The target is an Xcc1710-like domain-containing protein from Nitrosomonadales.

Target sequence: MLPAHSKFVIHNDAANPAFRLTRAPANLYTRRNLYTYEVIVKLHLANLGETKLFTDYSDTHVSVNRERFETCIVVMGEEVRTDWNASNFDALTEAHFEYFLALKPEVILMGTGIAQRFAHPRLYRALTNAGIGVEFMDTPAACRTYNILAEEGRKVIAAILF

Starting binder sequence: MSERERDRFIAAMILINIRVKSGEISPEKAKKLKRRLKKRNPELAKKYDKFLREFLKKYGLDPEELD

Here is the predicted structure of the unmutated complex.
């Protein structure tokens, strides 16, 4: 099913999106090929805004929509955030938990690495007081549980540590 | 017990909690749903309940506050 029509937006696949447009084959500009090109661009842009799901994990990485991450990340809706700045579980502070208040999730799944670990409830009291659930599980379990809850349409965050 | 079955059990327990907080279901209905879920999955329920009691004991919390 092709979209009826939407605003044309250039895909930023490489460091230079104009490179992709100037490198298009000459026959792309015929009526039929121009339509095909617009569909391809829209599909790439849809992938940038698509629902994020975990596609793989190991002791040292997770993959979200086949993109590999080896540092701590936050996954929600159509976004992967790398600005949480958590280095590891033992270094978590109240500020790291308060980071999620502005995101207003229904629940946070904290993936704590290869083993399930628990933060003292005092560290996330601000979330609890705001009615935001915090669940701790090993990172593989967090990935799998996130996918289930996200596919149920809930506003869930996965915060991934190693 | 498979990882998939465990994942579904944990997700269902979390979903019930979300629905109570959102007002979609009453706390009393949530208790009934959790009991039904645990009855259908007795080994997972046993592990879940044991874990919860150990967590509450570690932090000095009342187990009855989770029912």
């Amino acid at each position: 099913m092709l979209p009826a029509h939407s605003k044309f937006v250039i895909h930023n696949d490489a460091a230079n999106p104009a490179f992709r447009l100037t490198r298009a084959p000459a026959n792309l500009y015929t009526r039929r090929n121009l339509y095909t090109y617009e569909v391809i661009v829209k599909l790439h842009l849809a992938n940038l805004g698509e629902t994020k799901l975990f596609t793989d994990y190991s002791d040292t990485h997770v993959s979200v929509n086949r993109e590999r991450f080896e540092t701590c990340i936050v996954v929600m809706g159509e976004e992967v955030r790398t600005d949480w700045n958590a280095s590891n579980f033992d270094a978590l502070t109240e500020a790291h938990f308060e980071y999620f208040l502005a995101l207003k999730p229904e629940v946070i799944l904290m993936g704590t690495g290869i083993a399930q670990r628990f933060a003292h409830p005092r560290l996330y009291r601000a979330l609890t007081n705001a009615g935001i659930g915090v669940e701790f599980m090993d990172t593989p379990a967090a990935c799998r549980t996130y996918n289930i809850l996200a596919e149920e349409g809930r506003k869930v965050i996965a915060a991934i540590l190693f | 017990m498979s990882e998939r079955e465990r994942d579904r059990f944990i997700a269902a327990m979390i979903l019930i909690n979300i629905r109570v907080k959102s007002g979609e279901i009453s706390p009393e209905k949530a208790k009934k749903l959790k009991r039904r879920l645990k009855k259908r999955n007795p080994e997972l329920a046993k592990k879940y309940d044991k874990f919860l009691r150990e967590f509450l004991k570690k932090y000095g919390l009342d187990p009855e506050e989770l029912d």

All structures and mutational effects here are computed, not measured by experiment.

Following Leu52→Arg, how does the binder compare with the starting design? It is predicted to bind better. Position 52, in the binder's third helix, has no stable contact with the target as either leucine or arginine. The binder shifts on the target, but the contacts do not explain the gain. This variant becomes the baseline, the best design so far, on which the next mutation is made.

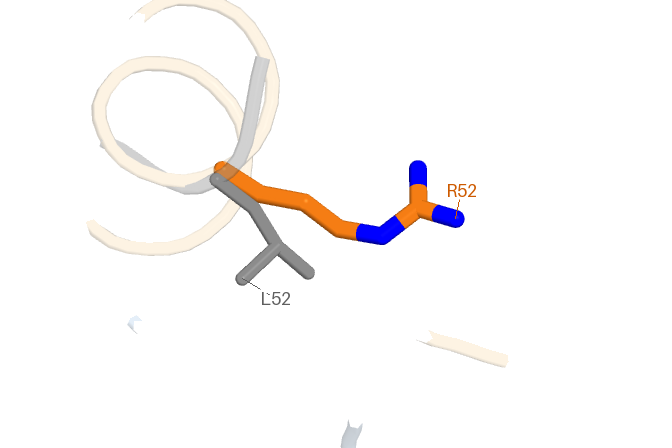
Leu52→Arg, with the old binder laid onto the new pose and no target residue near enough to draw; in close-ups, old side chains are gray, new ones orange and target residues blue. Here and below, any dashes link polar atoms that lie close in one sampled model; the text goes by what most predictions agree on, which may be fewer bonds.

Does binding survive Ile14→Arg intact? No, it is predicted to weaken greatly. Ile14, in the binder's first helix, rests against the target's Val107, Glu135 and Leu149. With arginine, no reliable bound arrangement emerges. A long, charged side chain probably cannot settle into this largely hydrophobic patch, even with a glutamate nearby. Ile14 stays.

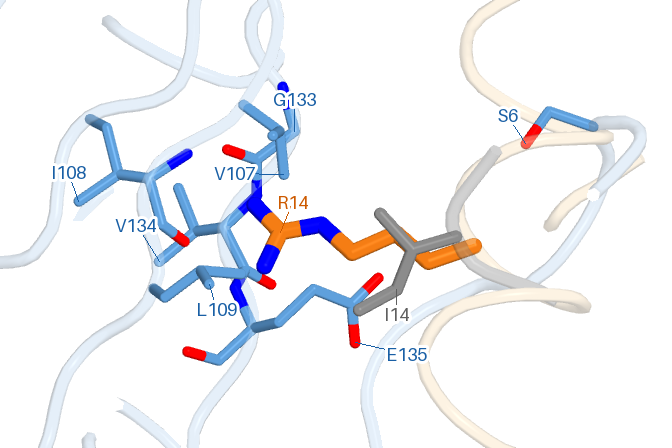
Ile14→Arg, laid onto the baseline's pose, near target residues including Val107, Leu109 and Glu135.

Might the Phe51→Leu variant be expected to bind more poorly? No, it should bind better. In the third helix, Phe51 lies against the target's Phe118, whereas leucine only grazes the target's Gln116. The binder repositions, and its Tyr59 gains contact with the target's Ala119. The smaller side chain may let the helix sit more comfortably along this target loop. Leu51 joins the baseline.

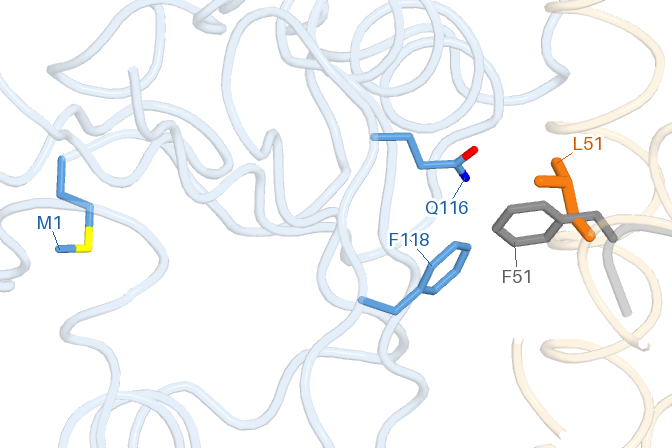
Phe51→Leu, with the target's Met1, Gln116 and Phe118.

Would Ile14→Val, Leu51→Gly and Phe55→Met together be considered affinity-maturing? No, they erode predicted affinity. Val14 keeps isoleucine's partners and adds the target's Leu109. Gly51 just brushes the target's Phe118, and Met55, also in the third helix, holds Phe118 but loses Pro121.

The pose moves, and the binder's Arg6, Ile10 and Asn17 gain a salt bridge to the target's Asp138, packing with Met137 and a hydrogen bond to Glu135, respectively. Lost bulk or glycine's tendency to destabilize helices may outweigh these additions, but no single mutation can be blamed. None is kept.

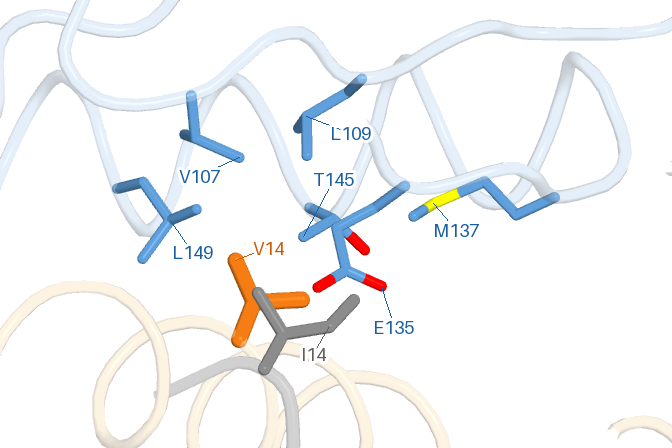
Ile14→Val, with target residues including Val107, Leu109, Glu135 and Leu149.

What is the predicted binding consequence of Asn17→Lys? None. Asn17, in the first helix, hardly reaches the target's Glu135, while lysine forms a salt bridge with it. Elsewhere, the binder's Tyr59 loses the target's Ala119. That loss may offset the bridge, or the charge pair may barely repay the cost of shedding water. The baseline keeps Asn17.

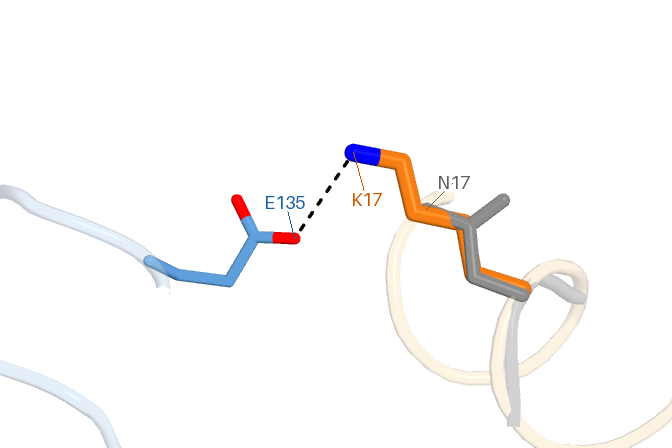
Asn17→Lys, with the target's Glu135.

If we make Lys21→Gln, do we lose affinity? No, predicted affinity is kept. Lys21, in the first helix, skims the target's Gly131, Ile132 and Gly133. Glutamine settles against Gly131, while the binder's Leu15 loses the target's Leu149. A neutral polar side chain seems to serve as well as lysine, suggesting that lysine's charge contributes little here. The baseline is unchanged.

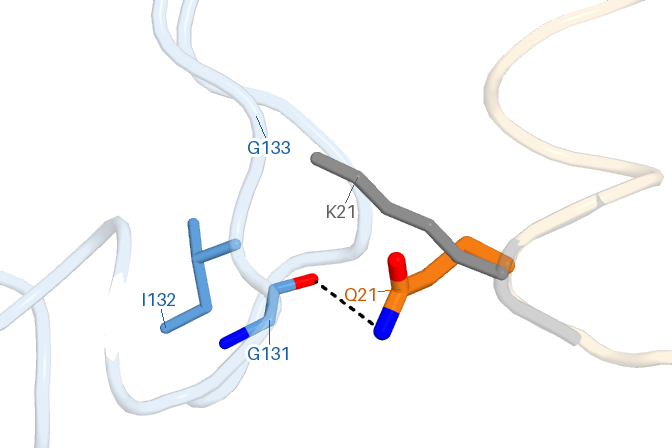
Lys21→Gln, with the target's Gly131, Ile132 and Gly133.

Following Tyr59→Ser, how does the binder compare with the baseline? It is predicted to bind worse. Tyr59, in the third helix, lies across the target's Ala119, His120 and Pro121 and hydrogen-bonds to the backbone of Phe118 and His120. Serine retains only Pro121, the pose shifts, and the binder's Leu15 parts from the target's Leu149. Serine is probably too small to cover this loop, and it is not adopted.

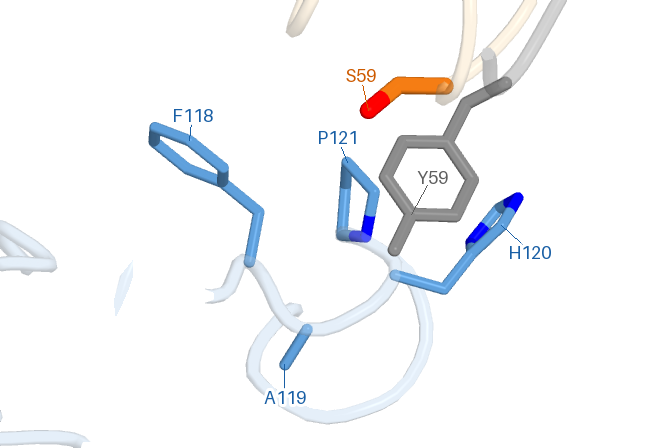
Tyr59→Ser, with the target's Phe118, Ala119, His120 and Pro121.

Does binding survive Lys21→Leu intact? No, it weakens in the prediction. Leucine makes only glancing contact with the target's Gly131 and Gly133 and loses lysine's light touch on Ile132. Since glutamine is tolerated, the likely problem is a nonpolar side chain beside backbone groups to which it cannot hydrogen-bond. The mutation is dropped.

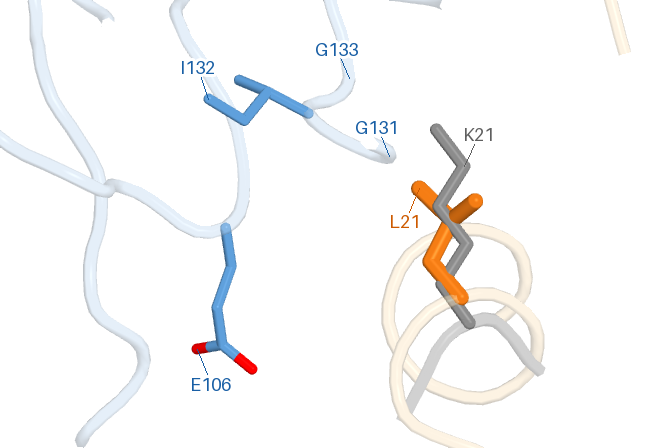
Lys21→Leu, with the target's Glu106, Gly131, Ile132 and Gly133.

Might a variant combining Lys21→Arg, Tyr59→Phe and Leu66→Phe be expected to bind more poorly? No, better binding is expected. Arg21 hydrogen-bonds to the backbone of the target's Glu106 and Gly131, replacing lysine's faint contacts. Phe59 gives up tyrosine's hydrogen bonds but spreads across the target's Phe118 through Pro121.

In the loop at the binder's end, Phe66 reaches the target's Pro121, where leucine had no lasting contact. The binder's Leu51 also gains the target's Phe118. Arginine's several hydrogen-bond donors suit backbone carbonyls, and aromatic rings pack well against proline, so any of the three could contribute. All enter the baseline.

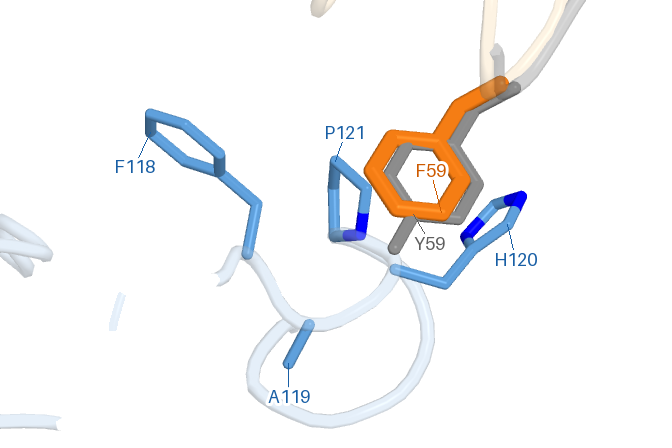
Tyr59→Phe, with the target's Phe118, Ala119, His120 and Pro121.

Would Arg21→Leu be considered an affinity-maturing change? No, it erodes predicted affinity. Leucine leans on the target's Gly131 but cannot make arginine's backbone hydrogen bonds. The binder shifts, and its Leu51 loses the target's Phe118. Leucine now trails both lysine and arginine, which supports a preference for polarity here. Arg21 stays.

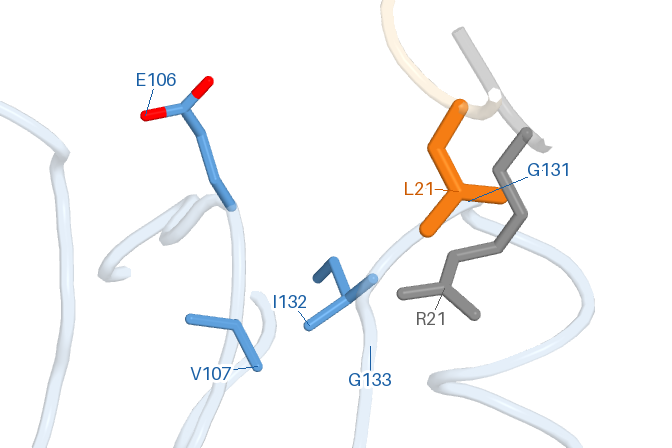
Arg21→Leu, with target residues including Glu106, Val107 and Gly131.

What verdict describes the predicted effect of Asp7→Trp, Phe55→Arg and Phe59→Val together? Decline, and a large one. In the first helix, Trp7 still touches the target's Arg144 but lacks aspartate's salt bridge, and the binder's Glu3 loses its own bridge to Arg144. Arg55 keeps the target's Phe118 but not Pro121. Val59 retains His120 and Pro121, with a backbone hydrogen bond to His120, but loses Phe118 and Ala119.

The binder's Arg6 moves away from Arg144 and pairs with the target's Asp138, and its Ile10 meets Met137, without making up the difference. Both the broken salt bridges and the reduced loop coverage are plausible causes. All three mutations are discarded.

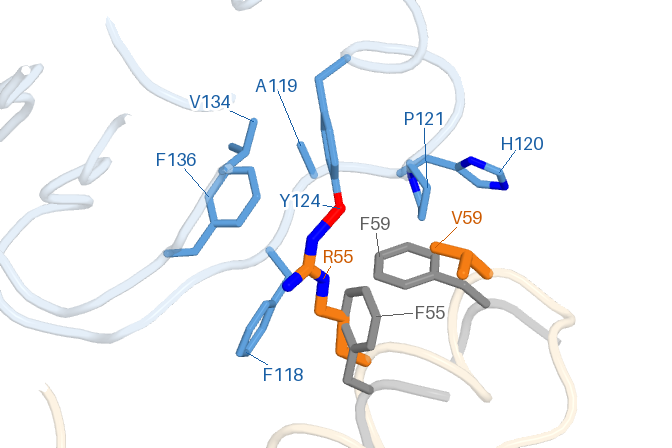
Phe59→Val and Phe55→Arg, with target residues including Phe118, His120, Pro121 and Tyr124.

If we make Arg19→Thr, do we lose affinity? No, the modelled affinity holds. Either residue at this first-helix position only grazes the target's Arg154, and the binder's Leu51 slips off the target's Phe118. Removing a positive charge near Arg154 might seem helpful, but the two are probably too loosely associated for it to matter. Arg19 remains.

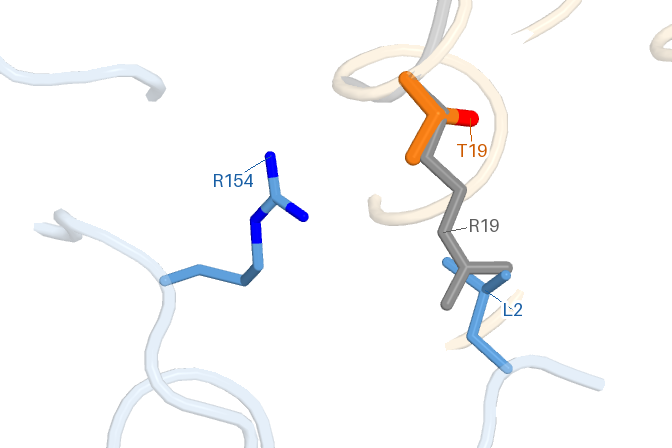
Arg19→Thr, with the target's Leu2 and Arg154.

Following Ile18→Lys, how does the binder compare with the baseline? It is predicted to bind far worse. Ile18, in the first helix, nestles against the target's Glu106, Val107 and Arg154. Lysine keeps Glu106, loses Val107 and puts a positive charge beside Arg154.

The pose shifts. Although the binder's Arg21 gains the target's Gly133, its Glu24 loses a salt bridge to Arg154 and its Leu51 leaves Phe118. Lost hydrophobic packing and charge repulsion probably act together, and Ile18 is retained.

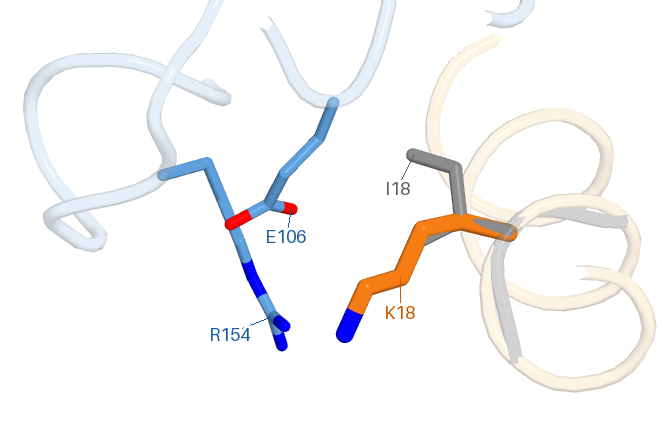
Ile18→Lys, with the old binder laid onto the new pose, beside the target's Glu106 and Arg154.

Does binding survive Arg6→Lys intact? Yes, according to the prediction. Both side chains place a positive charge from the first helix near the target's Arg144, so any repulsion presumably persists. The binder's Glu3 loses its packing against Arg144, while its Arg21 gains packing against the target's Gly131. The baseline keeps Arg6.

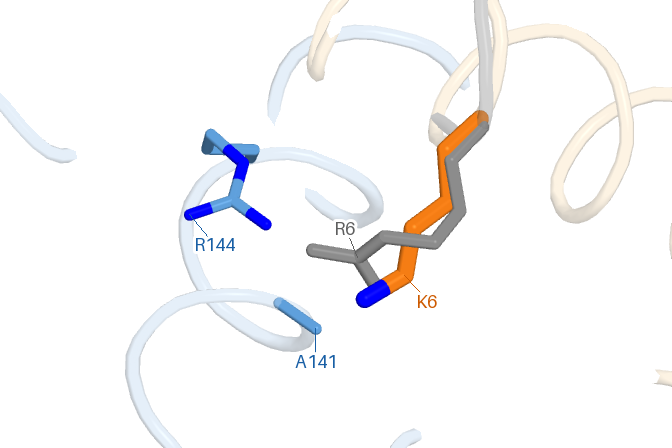
Arg6→Lys, with the target's Ala141 and Arg144.

Might a variant combining Leu51→Phe, Phe59→Leu and Phe66→Val be expected to bind more poorly? Yes, much poorer binding is expected. Phe51 no longer holds the target's Phe118, Leu59 keeps only Pro121 of the four residues that phenylalanine covers, and Val66 loses Pro121. All three thin out contact with the same stretch of the target, which probably explains the drop, though their shares cannot be separated. None is carried forward.

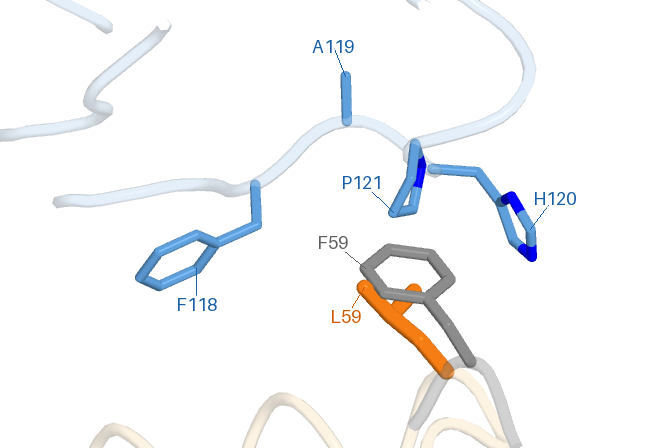
Phe59→Leu, with the target's Phe118, Ala119, His120 and Pro121.

Would Phe55→Arg alone be considered affinity-maturing? No, predicted affinity stays flat. Arginine loses the target's Pro121 but still lies against Phe118, as its long chain and flat tip allow, and the binder's Arg21 adds packing with the target's Gly131. This tolerance suggests that the earlier decline with Asp7→Trp and Phe59→Val owes more to one or both of those mutations. Phe55 stays.

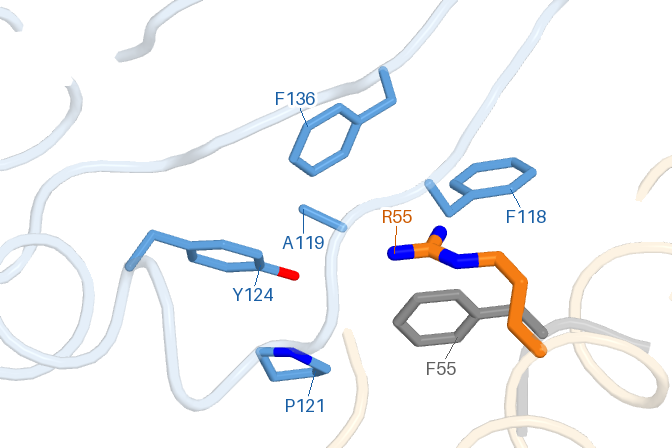
Phe55→Arg, with target residues including Phe118, Pro121 and Tyr124.

What is the predicted binding consequence of Phe59→Arg? Decline, and a steep one. Arginine hydrogen-bonds to the backbone of the target's Phe118 but gives up all the ring's packing from Phe118 to Pro121. The binder's Leu51 also loses Phe118, and its Phe55 loses Pro121. One hydrogen bond apparently cannot replace a broad aromatic surface here. Phe59 is kept.

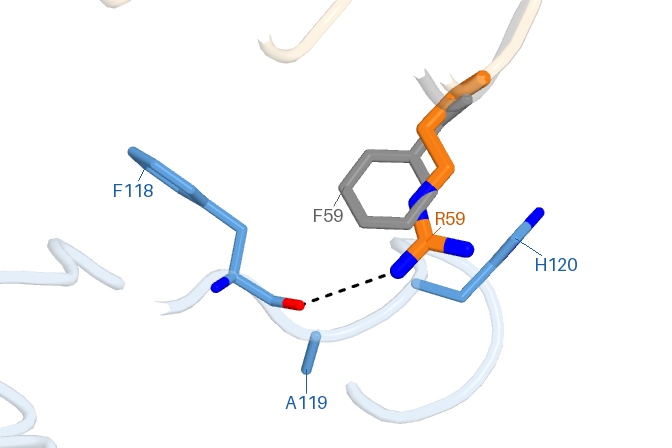
Phe59→Arg, with the old binder laid onto the new pose, near the target's Phe118, Ala119 and His120.

If we make Ile14→Asn, do we lose affinity? Yes, predicted affinity falls sharply. Isoleucine's packing with the target's Val107, Glu135 and Leu149 gives way to a complex that cannot be modelled with confidence. Asparagine is neutral and close to isoleucine in size, so polarity itself is the likely trouble, as it may also be for arginine. Ile14 stays.

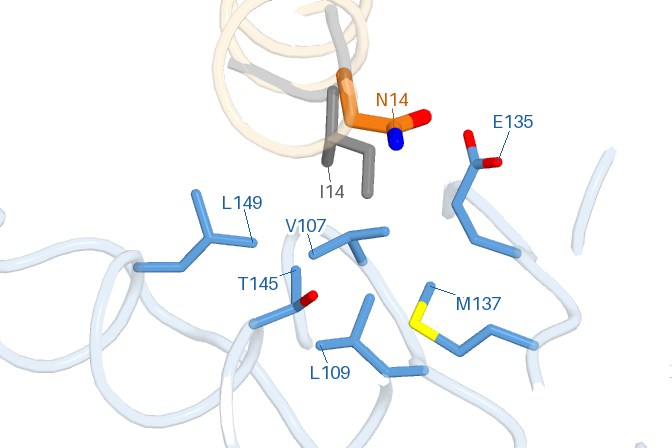
Ile14→Asn, laid onto the baseline's pose, near target residues including Val107, Leu109, Glu135 and Leu149.

The best design overall carries Lys21→Arg, Phe51→Leu, Leu52→Arg, Tyr59→Phe and Leu66→Phe. It is predicted to bind far better than the starting design, with a confidently modelled interface.

Final binder sequence: MSERERDRFIAAMILINIRVRSGEISPEKAKKLKRRLKKRNPELAKKYDKLRREFLKKFGLDPEEFD

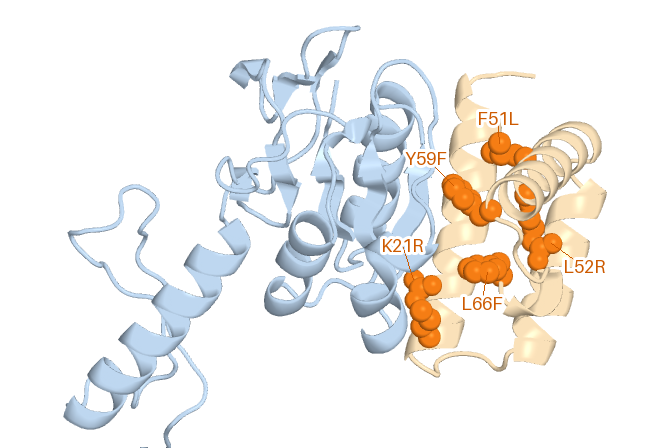
The final complex, with the target pale blue, the binder pale orange and the side chains that differ from the start shown as orange spheres.

The predictions favor a binder that covers two patches of this target. On the first helix, they favor hydrophobic side chains at 14 and 18, against the target's Val107 and its neighbors, and a polar one at 21, where arginine reaches the backbone of Glu106 and Gly131. The binder's Glu3 and Asp7 pair with the target's Arg144, and its Glu24 with Arg154, though none is tested alone.

At the target's Phe118 to Pro121, the predictions favor an aromatic ring at binder position 59, and leucine over phenylalanine at 51. The binder's Leu61 and Phe66 add cover on Pro121, with their individual value unknown. Arg52 is favored for reasons the contacts do not reveal, while positions 6, 17, 19 and 55 tolerate the single substitutions tried. The predictions argue against polar or charged residues at 14, lysine at 18, leucine at 21 and giving up the ring at 59.